The target is a DUF2513 domain-containing protein from Nitrososphaerota.

Target sequence: MVLPLKNIIYEKINNAKHTTDKDLLKILIKEKIDVSQKDINKVLLHLEIMNLISVRWDGKDKKRIEISNKEHEKSNAMW

Starting antibody Fv, numbered sequentially along each chain: VH: QVQLVQSGAEVKKPGASVKVSCKAFGYTFTNRLIHWVRQAPGQGLEWVGWIYPKRNAANYAQKFQGRVTMTRDTSISTAYMELSRLRSDDTAVYYCARFNVPGNDLDIWGQGTMVTVSS VL: DIQMTQSPSSVSASVGDRVTIACRASESIGINLNWYQQRPGKAPQLLIYAASTLHSGVPSRFSGSGSGTDFTLTINSLQPEDFATYYCQQSEFLSSTFGGGTKLEIK

This is the structural model for those sequences.
């Protein structure tokens, strides 16, 4: 069974504790997952909207990402 | 105390544009999506799109792609939906609604804005 | 796109009756289903989220159940104020697909 891209990306963020959008692309390419940076950024926006991750924009080209610590405010859409 | 207040009813001719406003009260405007949902007379609810005020990012239903633009002004906690090239089947009540986490639901709705498109 | 199918499209019932309304998703959405009530001339109001959780202030005669693709809204002991149209809405994807609605007429 193939997991949805959002679940795959969430697990990578959770395992890394801290990562970036560019590092996520490198990781997924190494794992032979066919994605673009645009695909990843769309997923990151959705995860931020659902309070599952925290995103800080470091200029316009880089996003710093970590798991959200707002347990009671997280969306249950993935669970 | 949490409330969405929309602009008043509009009457437009075919080919015109309409811009509906939705002002938020009682919560942090930038932290939640605003969805736009319309309802033609006697019909069901139809999703138009959403705007994420924090990032000024929007997503539109395919049916409205190219005719709808969603914007916001964070300084006055207001979202906007503009629909262009109006036609008679765009006649509907247009609602804004707040996206709620953790349920991923629309917990607060505006009162609706009637847009009538007629010759 | 996920299609949401509601049935029936309308139902007639008496005060005190038990009414059930069905909603089916074209693919699995887990428990990510919400129910809204819309009274005539009013905006929709959230009734149930996450398939079965009552929104604050909603009377206990309302209940929701289901997961995956098949969901049910139940109203026990129907009251006159329950005359309304009911909509399901998938919340797995942010595109907010609604069912076609079920009009509940009290007779």
């Amino acid at each position: 069974m193939v997991l949805p891209l959002k679940n795959i990306i969430y697990e990578k963020i959770n395992n890394a504790k801290h990562t970036t959008d560019k590092d996520l692309l490198k990781i997924l390419i190494k794992e032979k997952i066919d994605v673009s940076q645009k695909d990843i950024n769309k997923v990151l926006l959705h995860l931020e909207i659902m309070n599952l991750i925290s995103v800080r924009w470091d200029g316009k080209d880089k996003k710093r990402i970590e798991i959200s610590n707002k347990e009671h405010e997280k969306s249950n859409a993935m669970w | 105390q949490v409330q969405l207040v929309q602009s008043g009813a509009e009457v437009k001719k075919p080919g015109a544009s309409v811009k509906v406003s939705c002002k938020a009260f009682g919560y942090t405007f930038t932290n939640r999506l605003i969805h736009w949902v319309r309802q033609a007379p006697g019909q069901g609810l139809e999703w138009v799109g959403w705007i994420y005020p924090k990032r000024n990012a929007a997503n539109y239903a395919q049916k409205f792609q190219g005719r709808v633009t969603m914007t916001r002004d964070t300084s006055i906690s207001t979202a906007y939906m503009e629909l262009s090239r109006l036609r008679s089947d765009d006649t509907a009540v247009y609602y804004c609604a707040r996206f709620n986490v953790p349920g991923n639901d629309l917990d607060i709705w505006g009162q609706g804005t009637m847009v009538t498109v007629s010759s | 796109d996920i299609q949401m199918t509601q049935s029936p499209s309308s139902v007639s019932a008496s005060v005190g009756d038990r009414v059930t309304i069905a909603c089916r998703a074209s693919e699995s959405i887990g428990i990510n289903l919400n129910w809204y009530q819309q009274r005539p001339g009013k905006a929709p109001q959230l009734l149930i989220y996450a398939a079965s959780t009552l929104h604050s202030g909603v009377p206990s005669r309302f209940s929701g159940s289901g997961s995956g693709t098949d969901f049910t809204l139940t109203i026990n002991s129907l009251q006159p104020e329950d005359f309304a149209t009911y909509y399901c809405q998938q919340s797995e994807f942010l595109s907010s697909t609604f069912g076609g609605g079920t009009k509940l007429e009290i007779k």

All structures and binding effects here are model predictions, so experiments might show something different.

What happens in the first trial, when the starting design receives heavy Arg55Ala and heavy Asn104Asp?

Prediction: Computed binding goes down sharply, and the starting design remains the reference, the best design so far. Heavy Arg55, in CDR-H2, forms a salt bridge with target Glu48, hydrogen-bonds to the backbone of target Val55, and lies against target Leu45 and Trp57. Heavy Asn104, in CDR-H3, hydrogen-bonds to target Ser75 and touches target Ala77. The variant has no reliable pose. Alanine lacks arginine's reach and charge, but either mutation could contribute.

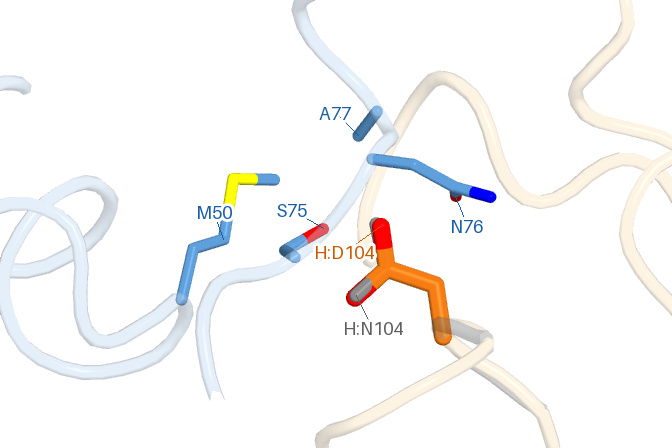
Heavy Asn104Asp is overlaid on the reference pose, with the old side chain gray, the new one orange, and target Met50, Ser75, Asn76 and Ala77 blue. In every panel, a dashed line is a polar contact in that particular model; only those that persist from model to model count as bonds in the text.

How do heavy Trp50Met and heavy Tyr52Phe fare together?

Prediction: The pair is computed to be strongly unfavorable. In the reference, both CDR-H2 rings rest on target Ile49, and heavy Tyr52 also meets target Leu45 on the same helix. The variant cannot be placed with confidence. Both replacements are hydrophobic, which suggests that shape or a polar group also matters at one or both positions.

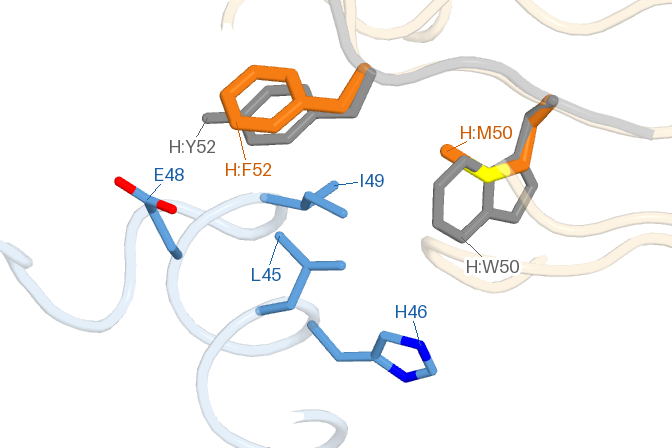
Heavy Trp50Met and Tyr52Phe are overlaid on the reference pose beside target Leu45, His46, Glu48 and Ile49.

What follows from heavy Tyr52His combined with heavy Lys54Ala?

Prediction: This variant is predicted to bind much more weakly. Histidine puts a smaller, more polar ring where tyrosine covers target Leu45 and Ile49, while alanine cannot keep the salt bridge from heavy Lys54 to target Glu48. Either change could be costly, and no dependable pose emerges to show new contacts.

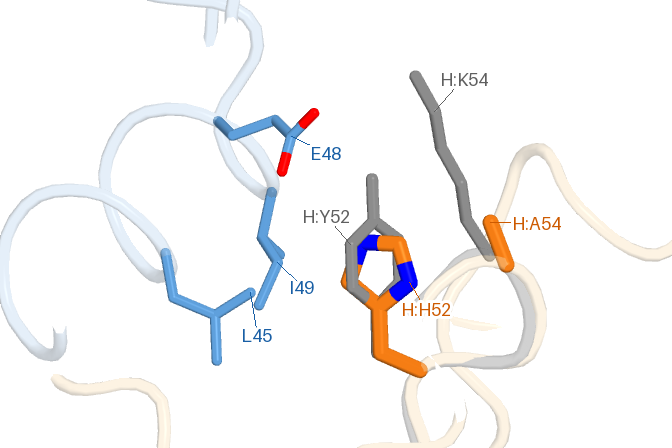
Heavy Tyr52His and Lys54Ala are superimposed on the reference pose with target Leu45, Glu48 and Ile49.

Which way does heavy Arg55Tyr move binding on its own?

Prediction: Predicted affinity decreases. Tyrosine could in principle lie against target Leu45 and Trp57 as arginine does, but it has no positive charge for target Glu48. Its placement is uncertain, so the lost salt bridge is only a likely explanation.

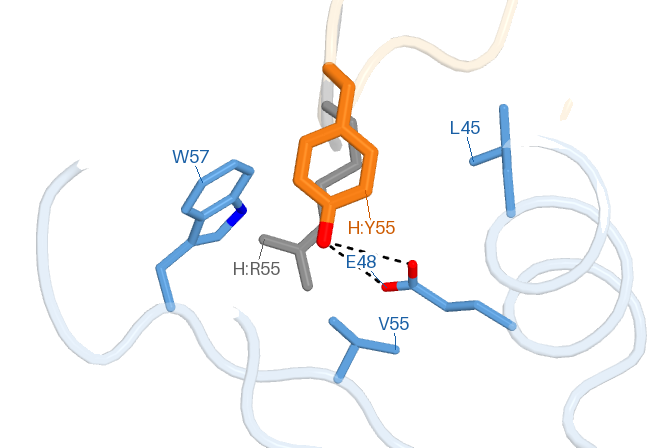
Heavy Arg55Tyr appears with target Leu45, Glu48, Val55 and Trp57.

What if both chains change, through heavy Trp50Leu and light Leu94Thr?

Prediction: The variant underperforms in silico by a wide margin. In the reference, heavy Trp50 touches target Ile49, and light Leu94, in CDR-L3, touches target His46, Ile49 and Met50. Shrinking both may leave this largely nonpolar patch poorly covered, although the binding mode is unresolved and neither mutation is tested alone.

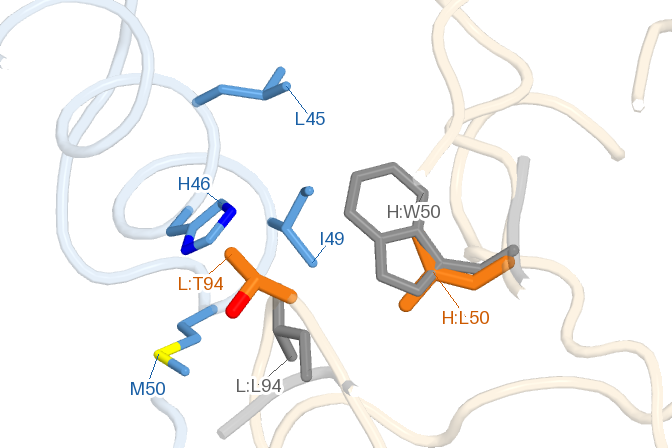
Heavy Trp50Leu and light Leu94Thr are laid onto the reference pose near target Leu45, His46, Ile49 and Met50.

How does heavy Arg55His compare with the reference?

Prediction: Computed binding goes down steeply. Histidine is shorter than arginine and mostly uncharged at neutral pH, so it probably cannot both pair with target Glu48 and reach the backbone of target Val55. The model offers no trustworthy arrangement in which to check this.

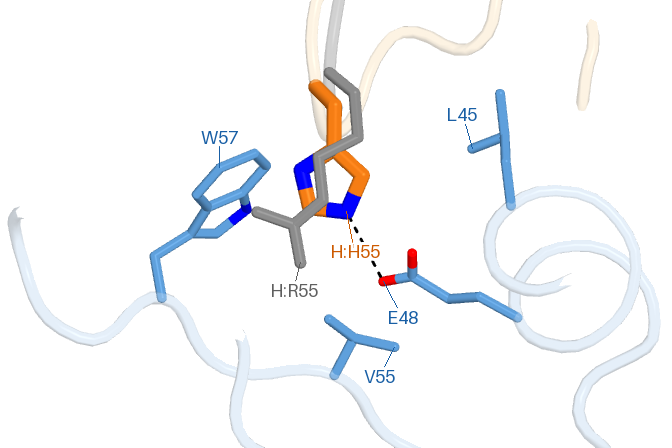
Heavy Arg55His is shown among target Leu45, Glu48, Val55 and Trp57.

What does adding a side chain in CDR-H3, with heavy Gly103His, do?

Prediction: Predicted affinity is essentially unchanged, and the mutation is not kept. Histidine only grazes target Asn76, just as glycine does. Elsewhere, heavy Phe99 loses its contact with target Ile49, and heavy Asn104 its hydrogen bond to target Ser75. The position seems to have room for a ring, but the contacts do not explain why those losses cost so little.

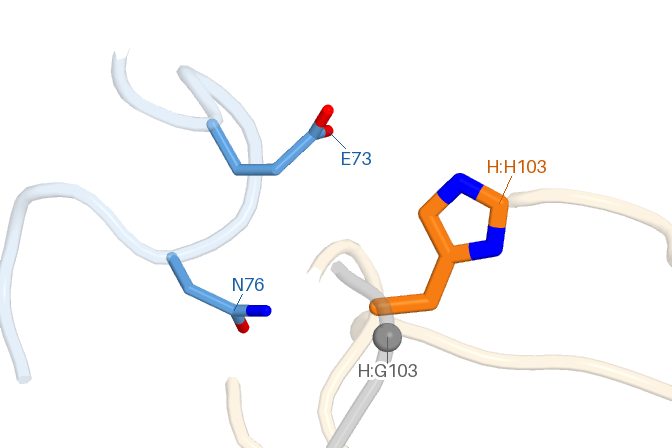
Heavy Gly103His is drawn with target Glu73 and Asn76.

Where does a trial of heavy Leu33Arg with light Ile31His land?

Prediction: The combination is computed to be highly unfavorable. Heavy Leu33, in CDR-H1, sits against target Ile49, whereas light Ile31, in CDR-L1, merely brushes target Asn76. A long, charged side chain beside a nonpolar isoleucine is a plausible problem, but with two mutations and no settled pose, the cause stays open.

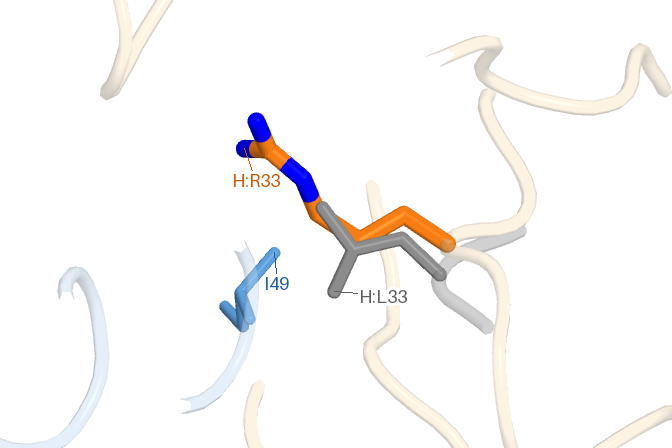
Heavy Leu33Arg is shown beside target Ile49.

What is the effect of heavy Arg55Leu together with heavy Asn104Ser?

Prediction: Predicted affinity decreases greatly. Leucine offers nonpolar surface for target Leu45 and Trp57, but none of arginine's polar bonds. Serine is shorter than asparagine and may fail to reach target Ser75. Both readings rest on the reference contacts, since the variant's own are uncertain.

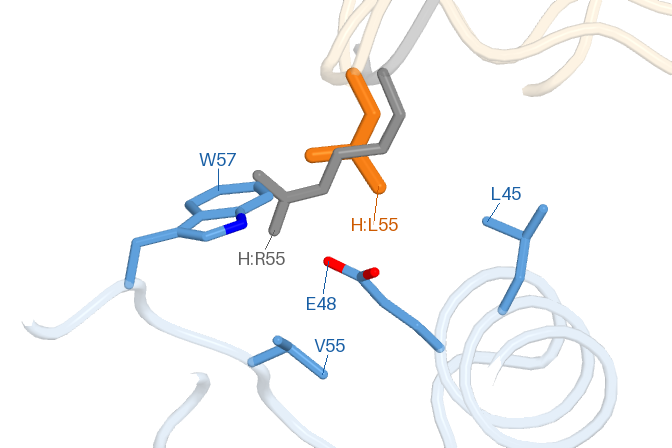
Heavy Arg55Leu appears alongside target Leu45, Glu48, Val55 and Trp57.

How does heavy Tyr52His fare when its partner is heavy Gly103Tyr?

Prediction: The design is predicted to bind more weakly, though the drop is smaller than with heavy Lys54Ala as the partner. Histidine may again cover target Leu45 and Ile49 poorly, while heavy Gly103 has only a glancing contact with target Asn76 to lose. No firm pose shows whether the milder loss comes from keeping the lysine or adding the tyrosine.

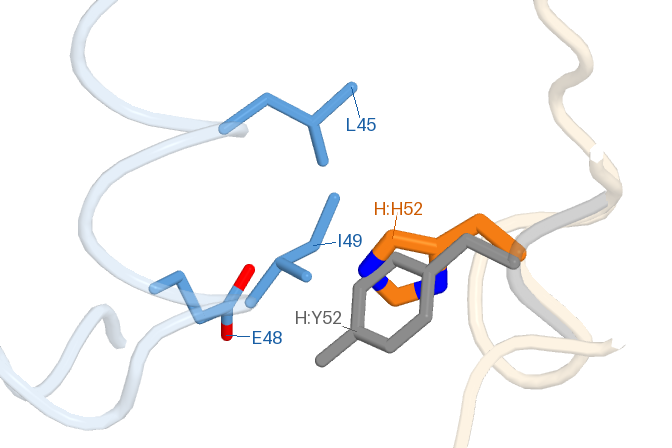
Heavy Tyr52His is overlaid on the reference pose by target Leu45, Glu48 and Ile49.

What about heavy Tyr52Leu alone?

Prediction: It underperforms the reference badly in silico. Leucine is chemically compatible with target Leu45 and Ile49, the tyrosine's partners, yet the complex is no longer well defined. This single mutation suggests that hydrophobicity is not enough, and that tyrosine's broad ring, its hydroxyl or both are important.

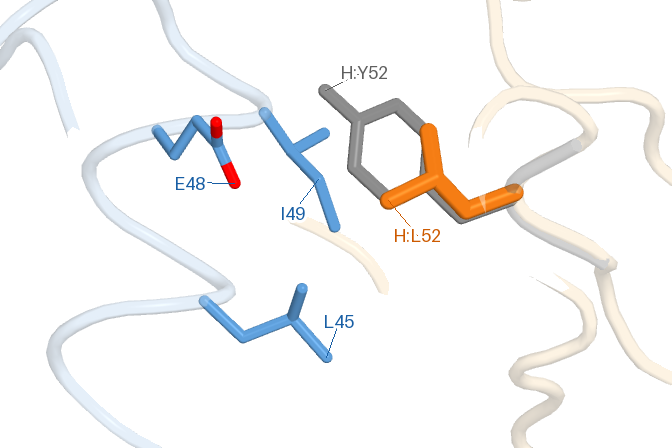
Heavy Tyr52Leu is superimposed on the reference pose near target Leu45, Glu48 and Ile49.

What should we expect from heavy Arg55Phe?

Prediction: Computed binding goes down a long way. Phenylalanine can make neither the salt bridge to target Glu48 nor the hydrogen bond to target Val55, and no convincing pose is found. Tyrosine's smaller penalty hints that a polar tip on a long side chain helps, but no replacement tried matches arginine.

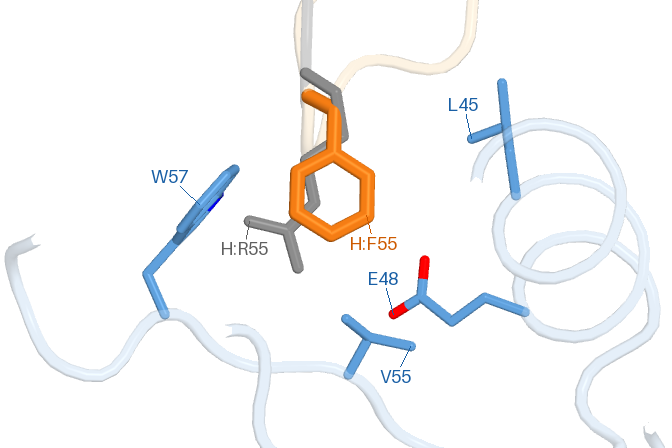
Heavy Arg55Phe is drawn with target Leu45, Glu48, Val55 and Trp57.

What comes of pairing heavy Leu33Val with light Leu94Glu?

Prediction: Predicted affinity increases, and this variant becomes the reference. Heavy Val33 keeps the contact with target Ile49. Light Glu94 gives up leucine's contacts with target Ile49 and Met50, still touches target His46, and forms a salt bridge with target Lys42. Neighboring light Phe93 also gains a contact with target His46. The new charge pair is an attractive explanation, though the trial does not separate the two mutations.

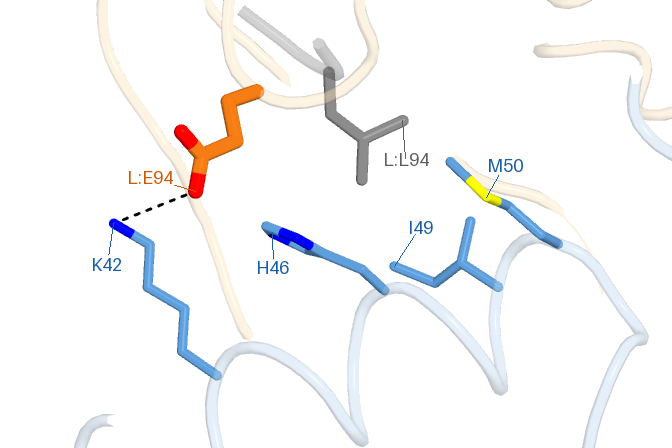
Light Leu94Glu is shown with target Lys42, His46, Ile49 and Met50.

How does this reference respond to heavy Val101Pro?

Prediction: The variant is predicted to bind more tightly and takes over as the reference. In CDR-H3, valine touches target Met50 and Ser75; proline touches target Met50 and Asn51, and its backbone hydrogen-bonds to target Lys74. Light Ile31, Asn32 and Ala50 all gain contact with target Met78, while heavy Lys54 loses its salt bridge to target Glu48. Proline restricts the backbone, so it may hold the loop in a shape that suits this surface.

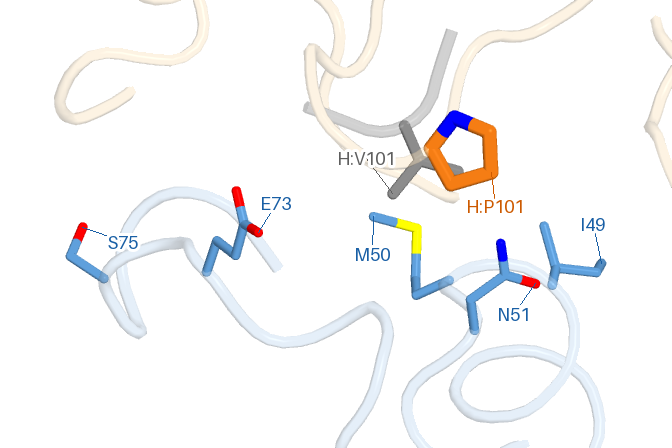
Heavy Val101Pro appears with target Ile49, Met50, Asn51, Glu73 and Ser75.

With those mutations in place, what does heavy Tyr52Gly do?

Prediction: The mutation is computed to be very unfavorable. The tyrosine now lies across target Leu45, Glu48 and Ile49, and glycine has no side chain to take its place. The variant cannot be positioned reliably. Lost packing is the likely cause, in line with the other replacements here, and a more flexible loop may add to it.

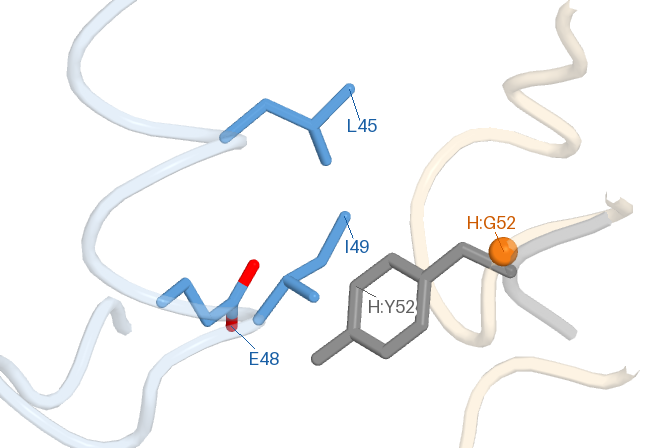
Heavy Tyr52Gly is laid onto the reference pose beside target Leu45, Glu48 and Ile49.

What happens with heavy Asn31Asp and light Ser91Leu?

Prediction: The pair outperforms the reference in silico, and both mutations are kept. Neither position, in CDR-H1 and CDR-L3 respectively, makes a consistent target contact before or after. Light Phe93 gains a contact with target Lys42 and loses one with target Ile49, and light Ala50 no longer touches target Met78. The contacts do not explain the gain, which may reflect loop shape or overall charge.

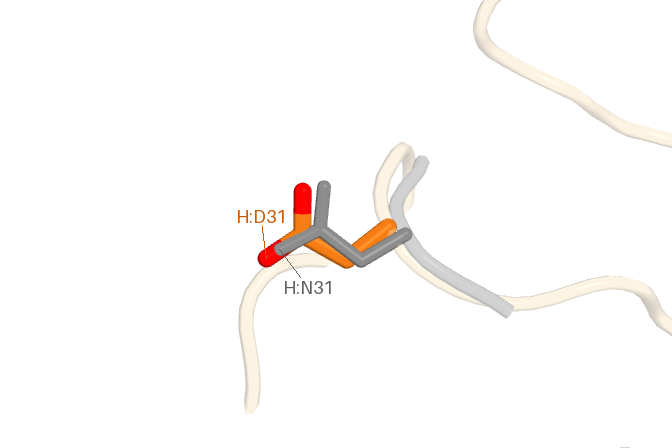
Heavy Asn31Asp is shown with no target residue near enough to draw.

This variant is the best of the series, with predicted affinity far above that of the start and a confidently modelled interface. It carries heavy Asn31Asp, Leu33Val and Val101Pro, and light Ser91Leu and Leu94Glu.

Final design: VH: QVQLVQSGAEVKKPGASVKVSCKAFGYTFTDRVIHWVRQAPGQGLEWVGWIYPKRNAANYAQKFQGRVTMTRDTSISTAYMELSRLRSDDTAVYYCARFNPPGNDLDIWGQGTMVTVSS VL: DIQMTQSPSSVSASVGDRVTIACRASESIGINLNWYQQRPGKAPQLLIYAASTLHSGVPSRFSGSGSGTDFTLTINSLQPEDFATYYCQQLEFESSTFGGGTKLEIK

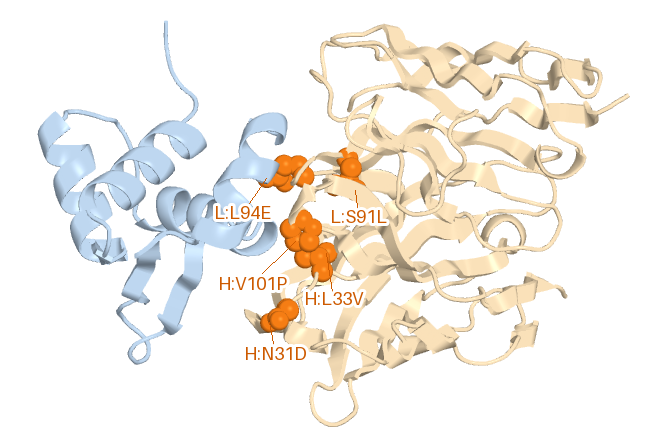
The whole final complex shows the target in pale blue and the binder in pale orange, with side chains that differ from the start as orange spheres.

What, then, does this target want from a binder? The predictions favor close nonpolar cover of the helical patch at target Leu45, Ile49 and Met50. Heavy Val33, Trp50, Tyr52 and Phe99 surround target Ile49, heavy Ala57 meets target Leu45, and heavy Phe99, Pro101 and Asn104 meet target Met50. Single mutations support tyrosine at heavy 52 and proline at heavy 101. The case for tryptophan at heavy 50 and a small nonpolar residue at heavy 33 rests on paired mutations.

Around that patch, the predictions favor complementary charges: arginine at heavy 55, reaching both target Glu48 and the backbone of target Val55, and probably glutamate at light 94, facing target Lys42. Light Phe93 adds an aromatic surface along target Lys42, Leu45 and His46, and light Asn32 touches target Met78. The computed results argue against swapping heavy Arg55 for a neutral side chain or shrinking heavy Tyr52 and, less certainly, against trimming heavy Trp50 or placing a bulky charge beside target Ile49.